Biochemist: A leucine closes the chain of our target, a DRBM domain-containing protein from Amanita muscaria, and the binder is an antibody Fv.

The target sequence is: MSGPNSPSQELHNYVGRLRLGDLKWEDVDKRIENNRHLWTSIVEINGTTYGKGQGPTKTEARDNAAQQALKALDTL

The starting design is: VH: EVQLVESGGGLVQPGGSLRLSCSASGFINLYSTMHWVRQVPGKGLVWISFTKVSGGQTAYADSVRGRFIISRDNAKNTLYLEMNNLRGEDTAVYYCARRFIALLDWGQGTLVTVSS VL: DIQLTQSPDSLAVSLGERATINCKSSQSLLYDVFKVNLLNWYQQRPGQPPRLLIHWASYRLSGVPDRFSGSGFGTDFTLTITSLQAEDVAIYYCQQVYGNLLTFGQGTKLEIK

Predicted complex (target, then binder):
Amino acid sequence: MSGPNSPSQELHNYVGRLRLGDLKWEDVDKRIENNRHLWTSIVEINGTTYGKGQGPTKTEARDNAAQQALKALDTL
Amino acid sequence: EVQLVESGGGLVQPGGSLRLSCSASGFINLYSTMHWVRQVPGKGLVWISFTKVSGGQTAYADSVRGRFIISRDNAKNTLYLEMNNLRGEDTAVYYCARRFIALLDWGQGTLVTVSS
Amino acid sequence: DIQLTQSPDSLAVSLGERATINCKSSQSLLYDVFKVNLLNWYQQRPGQPPRLLIHWASYRLSGVPDRFSGSGFGTDFTLTITSLQAEDVAIYYCQQVYGNLLTFGQGTKLEIK
């Protein structure tokens, strides 16, 4: 299906097409109140941090980090 | 990858009007800006106008401000350029381009000739 | 605001040889936060639309031959084409990508000697 991509997919496609180097994720899961999870994800391109995001799942945290990265890249 | 196809070029008299279309195949994400760029045969590339996919902000080069109108139909995935009060100096190949950050995807261009 | 000046305006180079095209910006194109220079290089073959070759001064796009390379920093940038081929006959443009406006250099015509 040729629909909208998630922020993570868009970032991956941009980095790949432009051969910008390695896209690296660091993900941390912390338990918080009431057995809930807080995921924190950081996305790097060639060792430079481009975004950080949080969410109740790893996927949401990564998408939030990627959204920050895309916004930062777009403001250039 | 986005593929762009311009249409609507042709021969028009000075003072006339013409509307160009640019159909996109593939998804245009919300981070994109759509552009028109023209090139007088044998000359360099000159930016004309953009519209943002998200929010619809537009801008125009001084040479076309007030005469050209950029617009986009998101549902049809189509960019338009309405050109009014055309002049000889508007004769050019008109390219549609999608900018995603620093990446530009270009159409093949459509020729507009403004001549008596 | 930002002006891009290419040199030379045209050049002729023998097949298999090296071509060098320069682009000078009136302002620094370094975005220090990400350590990238905001300059692209395009090839436009006769009768064809522009084709992006190099992104952020030195990053070759997928599908662009290794004989194309970009370098530079701040205000001074270079496109180098080694082992020149007949299909490399084109006009080459530098283009800055700062903000929403597009600014192109005047172009450099490359011919086979």
């Amino acid at each position: 299906m040729s629909g909208p991509n998630s922020p993570s997919q868009e970032l991956h496609n941009y980095v790949g097409r432009l051969r910008l180097g390695d896209l690296k994720w660091e993900d941390v899961d912390k338990r918080i109140e009431n057995n809930r999870h807080l995921w924190t994800s950081i996305v790097e391109i060639n060792g430079t941090t481009y975004g950080k995001g949080q969410g109740p799942t790893k996927t949401e945290a990564r998408d939030n980090a990627a959204q920050q990265a895309l916004k930062a890249l777009d403001t250039l | 990858e986005v593929q762009l196809v311009e249409s609507g070029g042709g021969l028009v008299q000075p003072g006339g009007s013409l509307r160009l279309s640019c159909s996109a195949s593939g998804f245009i994400n919300l981070y994109s800006t759509m552009h028109w760029v023209r090139q007088v045969p044998g000359k360099g590339l000159v930016w004309i106008s953009f519209t943002k996919v998200s929010g619809g902000q537009t801008a125009y080069a001084d040479s076309v401000r007030g005469r050209f109108i950029i617009s986009r139909d998101n549902a049809k995935n189509t960019l338009y350029l309405e050109m009014n009060n055309l002049r000889g100096e508007d004769t050019a190949v008109y390219y549609c381009a999608r900018r995603f950050i620093a990446l530009l995807d270009w159409g093949q261009g459509t020729l507009v000739t403004v001549s008596s | 605001d930002i002006q891009l000046t290419q040199s030379p305006d045209s050049l002729a180079v023998s097949l298999g040889e090296r071509a060098t095209i320069n682009c000078k910006s009136s302002q620094s194109l370094l975005y220090d936060v990400f350590k990238v220079n905001l300059l692209n290089w395009y090839q436009q073959r006769p009768g064809q639309p522009p084709r992006l070759l190099i992104h952020w001064a030195s990053y070759r796009l997928s599908g662009v031959p290794d004989r194309f390379s970009g370098s530079g920093f701040g205000t001074d940038f270079t496109l180098t084409i080694t082992s020149l081929q007949a299909e490399d006959v084109a006009i080459y443009y530098c283009q800055q990508v700062y903000g929403n406006l597009l600014t192109f250099g005047q172009g450099t015509k490359l011919e086979i000697k």

How should I read what follows?

Structural biologist: Every structure and outcome here is computed, and none comes from a binding measurement. HC and LC mark the antibody's heavy and light chains, each numbered sequentially, and residues without either label are the target's. Each variant is built on the reference, the best design so far. The starting design has no reliably placed binding mode.

Biochemist: Tag the HC Ser32Thr variant as better, worse or a tie.

Structural biologist: Worse, by prediction. Threonine keeps the hydroxyl and adds a methyl group in CDR-H1. Neither version docks convincingly, so no contact explains the drop.

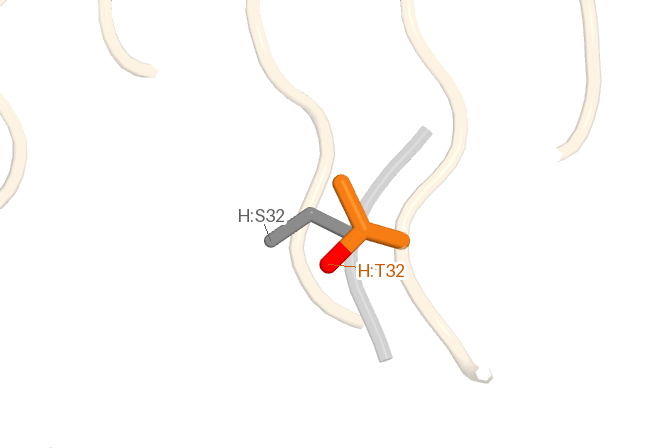
HC Ser32Thr, with no target residue near enough to draw; close-ups show old side chains in gray, new ones in orange and target residues in blue. The close-ups each come from a single predicted structure, whose polar contacts are dashed; the text goes by what most predictions agree on, which may be fewer bonds.

Biochemist: LC Arg60Asn with LC Ser62Asp: keep or toss?

Structural biologist: Toss; predicted binding worsens. The pair makes CDR-L2 more negative, but the pose stays uncertain, and I cannot separate the mutations.

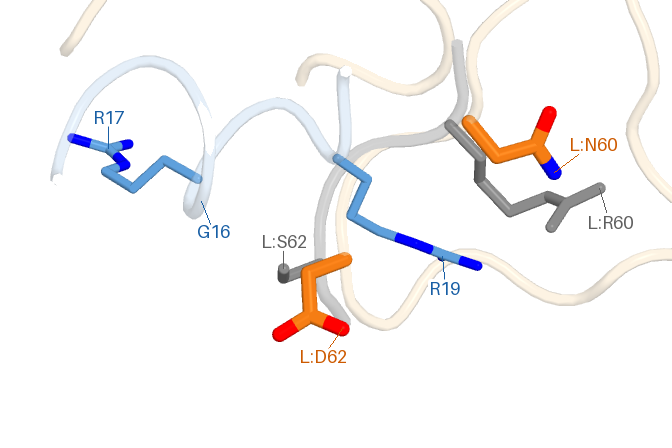
LC Arg60Asn and LC Ser62Asp with target Gly16, Arg17 and Arg19.

Biochemist: Verdict on HC Arg98Trp plus HC Leu103Trp?

Structural biologist: Detrimental in the model. Two bulky indoles enter CDR-H3 and a positive charge leaves. Tryptophan offers plenty of surface to bury, yet no dependable pose emerges.

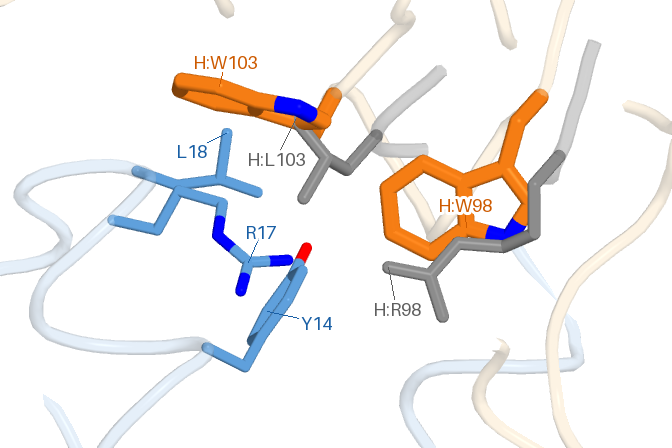
HC Arg98Trp and HC Leu103Trp with target Tyr14, Arg17 and Leu18.

Biochemist: Where does HC Leu103Val stand relative to the reference?

Structural biologist: Behind it, computationally. A smaller side chain at this CDR-H3 position also leaves the docking unresolved, so the cause is unclear. The starting design remains the reference.

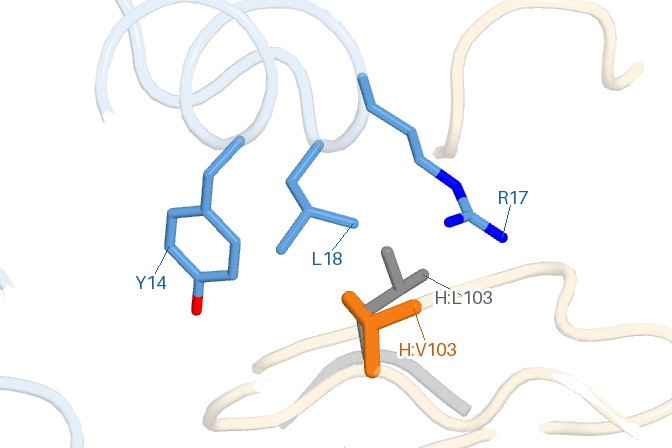
HC Leu103Val with target Tyr14, Arg17 and Leu18.

Biochemist: Say we engineered LC Tyr31Asp into the binder. Gain, loss or no real change?

Structural biologist: A predicted gain, and this becomes the reference. A credible pose now appears, with LC Asp31 of CDR-L1 resting against the terminal Leu76. An acid is no natural partner for a leucine side chain, so removing the bulky ring may matter more than adding the charge.

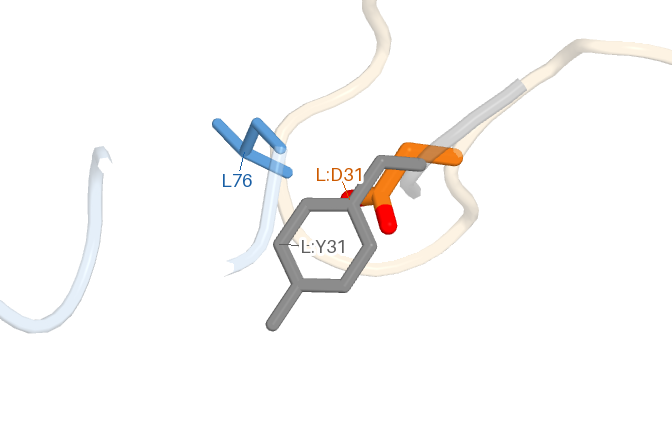
LC Tyr31Asp with target Leu76.

Biochemist: Better, worse or a tie for HC Phe100Pro?

Structural biologist: Better in the prediction, so it is carried forward. In CDR-H3, the phenylalanine lay against Tyr14 and Leu70; proline keeps Tyr14 and trades Leu70 for Leu73 and Asp74. HC Ile101 shifts from Tyr14 to Leu20 and forms a main-chain hydrogen bond with Leu73, while HC Thr33 gains a hydrogen bond to Asp74. The HC Leu104 backbone loses its bond to Arg17, and LC Tyr59 leaves Leu20. Proline restricts the backbone, which may shape the loop to fit the target's last helix.

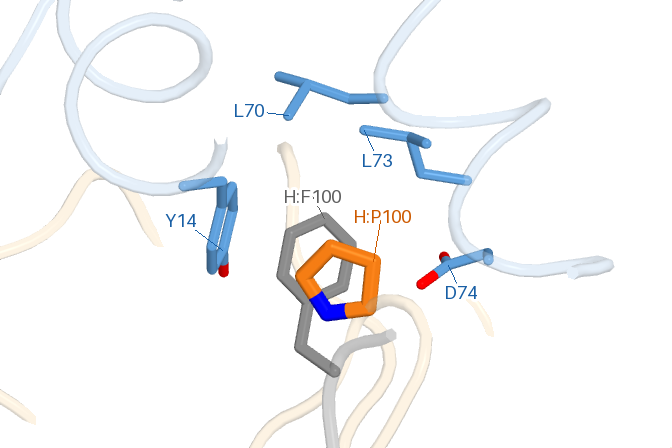
HC Phe100Pro with target Tyr14, Leu70, Leu73 and Asp74.

Biochemist: Would you keep or toss HC Arg99Lys?

Structural biologist: Either, as predicted binding hardly moves; the reference retains arginine. Lysine preserves this CDR-H3 residue's hydrogen bond to the Asp74 backbone but gives up the packing there, and HC Tyr31 loses its bond to Gln67. A long, positive donor of either kind seems adequate.

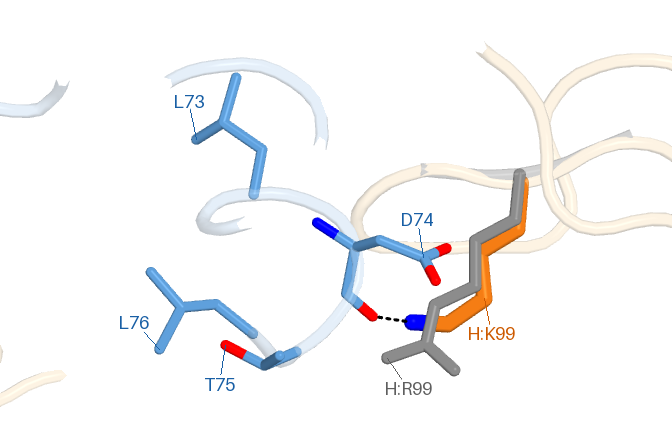
HC Arg99Lys with target Leu73, Asp74, Thr75 and Leu76.

Biochemist: What is the verdict on LC Asp31Lys together with LC Phe34Tyr?

Structural biologist: Beneficial, as modelled, and both enter the reference. LC Lys31 touches Leu76 as the aspartate did. LC Tyr34, also in CDR-L1, keeps the phenylalanine's contacts with Tyr50 and Leu76 but drops Thr48. LC Tyr59 returns to Leu20, and the bond from HC Tyr31 to Gln67 is lost. Lysine might suit the target's terminal carboxylate better than an acid does, but no salt bridge is seen, and neither mutation can take sole credit.

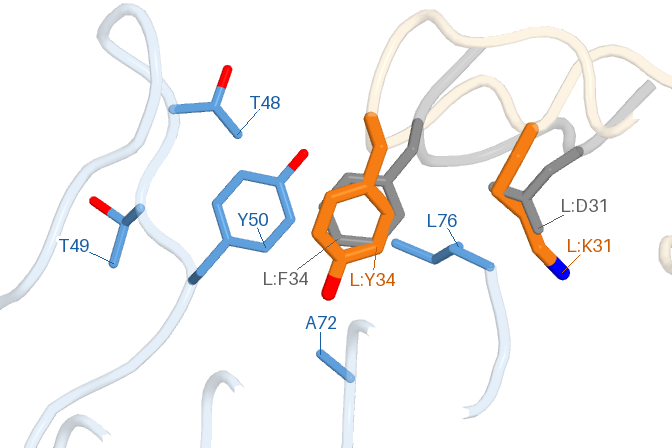
LC Asp31Lys and LC Phe34Tyr with target Thr48, Tyr50 and Leu76.

Biochemist: Where does a variant with HC Arg98Lys and HC Ile101Val stand?

Structural biologist: Ahead of the reference in predicted binding, so it takes over. HC Arg98 hydrogen-bonded to Tyr14 but sat close to the similarly charged Arg17; lysine keeps the bond without that close approach. HC Val101 still nestles against Leu18, Leu73 and Leu76, though it loses Leu20 and the main-chain bond with Leu73. HC Leu104 now reaches Leu18. Less repulsion or a snugger fit among the leucines could be responsible.

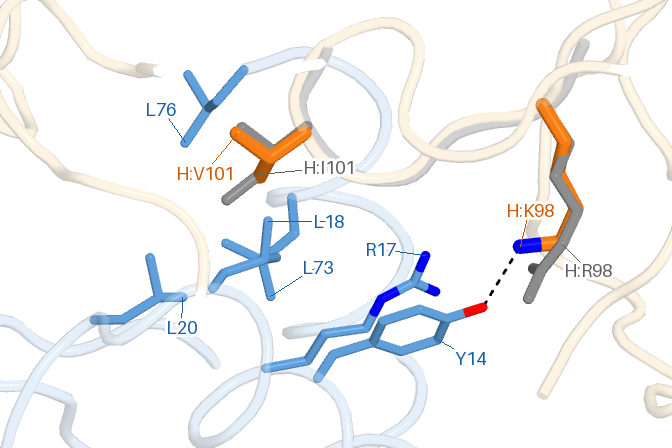
HC Arg98Lys and HC Ile101Val with target Tyr14, Arg17, Leu18, Leu20, Leu73 and Leu76.

Biochemist: Suppose we introduce HC Asn29Trp and LC Arg60Tyr. Gain, loss or no real change?

Structural biologist: A computed loss. HC Asn29 in CDR-H1 touched Glu10 and hydrogen-bonded to it, whereas tryptophan finds no lasting partner, although HC Ile28 picks up Glu10 through packing and a backbone bond. LC Tyr60 removes a positive charge near Arg19 but only grazes that residue and Leu18, and LC Leu61 comes off Arg17. Any electrostatic relief seems outweighed, though either mutation could be at fault.

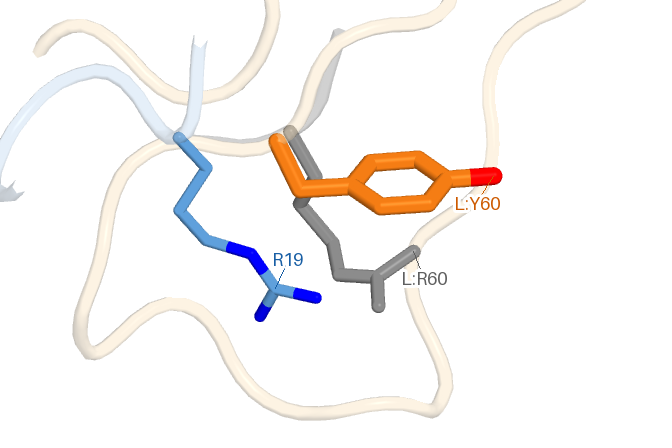
LC Arg60Tyr with target Arg19.

Biochemist: How would you tag HC Ser32Asn with HC Arg99Leu?

Structural biologist: Much worse, by prediction. HC Asn32 merely brushes Tyr14 and Asp74, like the serine. HC Leu99 still touches Asp74, but its side chain cannot donate the hydrogen bond to that residue's backbone, and it loses Thr75. LC Tyr34 gains Thr48, while HC Asn29 loses its bond to Glu10, LC Lys31 leaves Leu76, and LC Trp56 loses its bond to the Leu76 backbone. Since lysine was tolerated at HC position 99, I suspect the missing donor, but the asparagine may contribute.

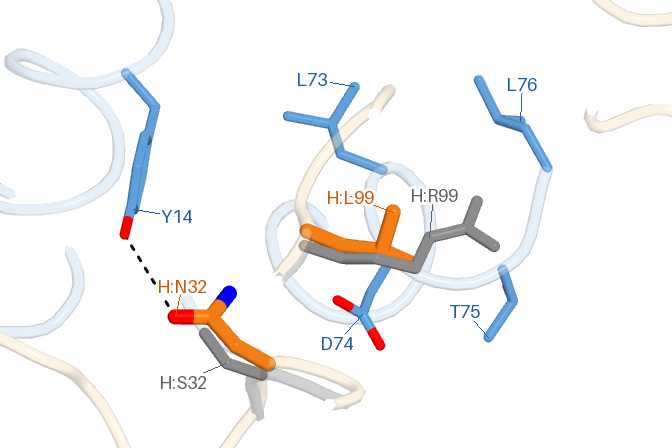
HC Ser32Asn and HC Arg99Leu with target Tyr14, Leu73, Asp74, Thr75 and Leu76.

Biochemist: Keep or toss LC Lys31His combined with LC Leu61Val?

Structural biologist: Either; expected binding is about the same, and the reference stays. Histidine meets Leu76 as lysine and aspartate did, so that contact needs no particular charge. In CDR-L2, LC Leu61 leaned on Arg17 and Leu18, while the shorter valine only skims them and Arg19. HC Ile28 gains contact with Glu10 as HC Asn29 loses its bond there. These shifts may be minor or may cancel.

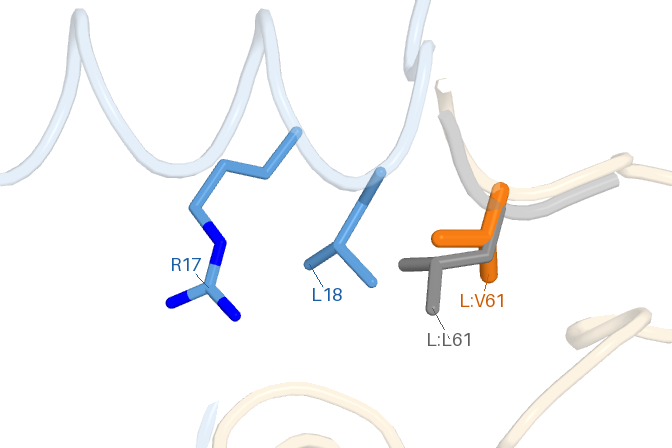
LC Leu61Val with target Arg17 and Leu18.

Biochemist: Your verdict on HC Ile28Val?

Structural biologist: Neutral in the model, and it is not adopted. Both side chains make only glancing contact with Glu10 from CDR-H1. The bond from HC Asn29 to Glu10 disappears again, suggesting that it contributes little by itself.

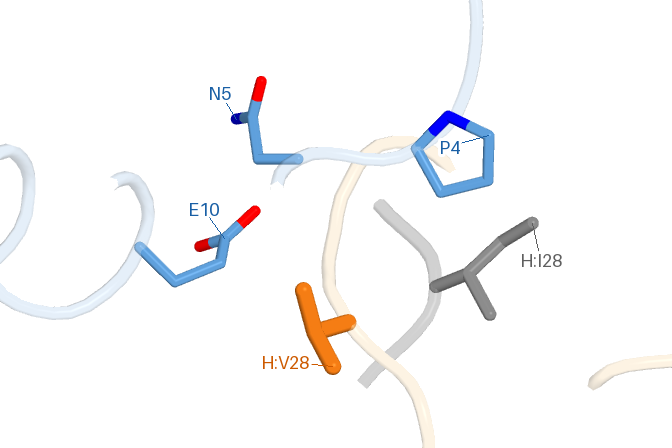
HC Ile28Val with target Pro4, Asn5 and Glu10.

Biochemist: Where does HC Ala102Glu fall against the reference?

Structural biologist: Far behind in the prediction. The alanine has no persistent target contact, yet with glutamate the binder can no longer be placed reliably. This position lies between CDR-H3 residues that touch Leu18, so a larger, charged group may disturb the loop or be costly to bury.

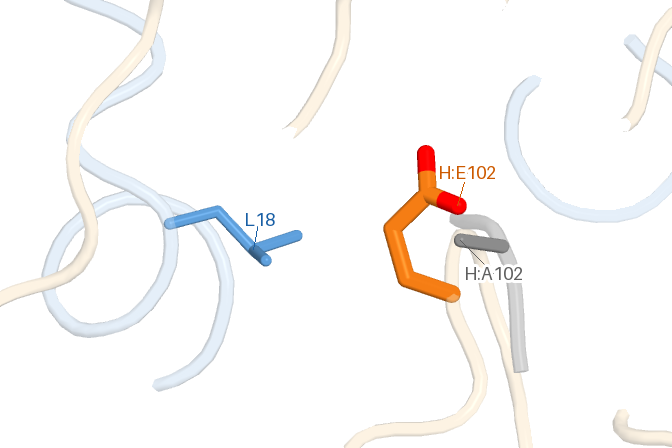
HC Ala102Glu with target Leu18.

Biochemist: Say we put in HC Gly26Arg. Gain, loss or no real change?

Structural biologist: A large predicted loss. Neither residue holds a contact with the target, and the only addition is HC Glu1 touching Arg17, so the contacts do not explain it. Glycine may permit a backbone shape that CDR-H1 needs.

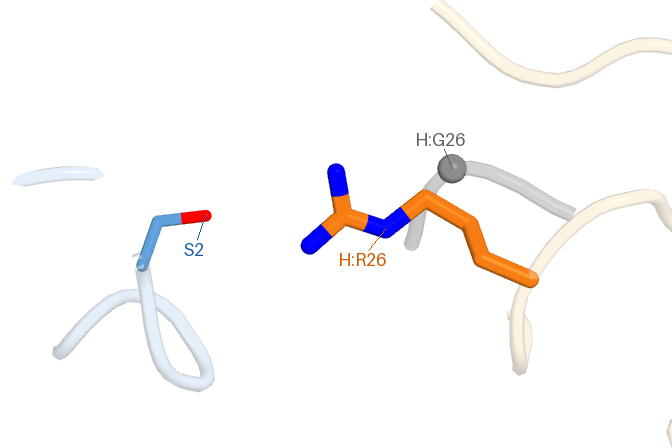
HC Gly26Arg with target Ser2.

Biochemist: Which design comes out best overall?

Structural biologist: The one combining HC Arg98Lys, HC Phe100Pro, HC Ile101Val, LC Tyr31Lys and LC Phe34Tyr. Its predicted binding is far better than the starting design's, and its interface is modelled with confidence.

Its sequence is: VH: EVQLVESGGGLVQPGGSLRLSCSASGFINLYSTMHWVRQVPGKGLVWISFTKVSGGQTAYADSVRGRFIISRDNAKNTLYLEMNNLRGEDTAVYYCAKRPVALLDWGQGTLVTVSS VL: DIQLTQSPDSLAVSLGERATINCKSSQSLLKDVYKVNLLNWYQQRPGQPPRLLIHWASYRLSGVPDRFSGSGFGTDFTLTITSLQAEDVAIYYCQQVYGNLLTFGQGTKLEIK

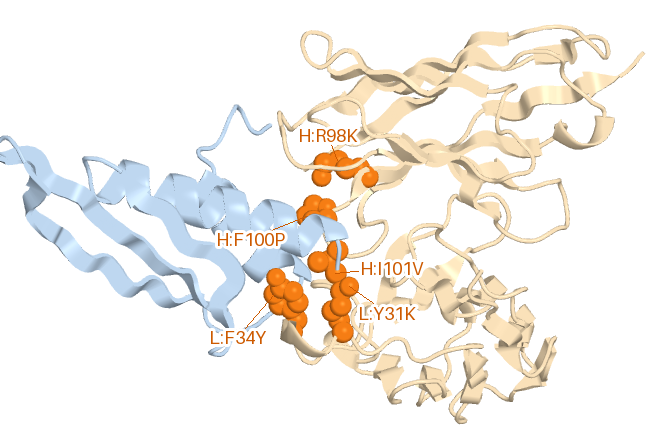
The whole final complex, with the target in pale blue, the binder in pale orange and side chains that differ from the start as orange spheres.

Biochemist: So what does this target want from a binder?

Structural biologist: The predictions favor compact nonpolar residues, HC Pro100 and HC Val101, against the patch of Tyr14, Leu18, Leu73 and Leu76, with HC Leu104 alongside. Aromatics complete the cover: LC Trp56 over Leu20, Leu73 and Leu76, LC Tyr34 against Tyr50 and Leu76, and LC Tyr59 on Leu20.

Around that patch they favor hydrogen-bond donors: HC Lys98 for Tyr14, arginine or lysine at HC position 99 for the Asp74 backbone, and HC Thr33 for Asp74. HC Asp105 forms a salt bridge with Arg17, LC His55 and LC Ser62 bond to the backbone of Leu18 and Arg17 respectively, and HC Tyr31 again bonds to Gln67. Many of these residues were never varied, so their importance is inferred from the structure.

The predictions argue against tyrosine at LC position 31, phenylalanine at HC position 100 and, less certainly, losing the donor at HC position 99. They also favor keeping HC Gly26 and HC Ala102 small: neither holds a target contact, yet a large, charged replacement at either sharply weakens predicted binding.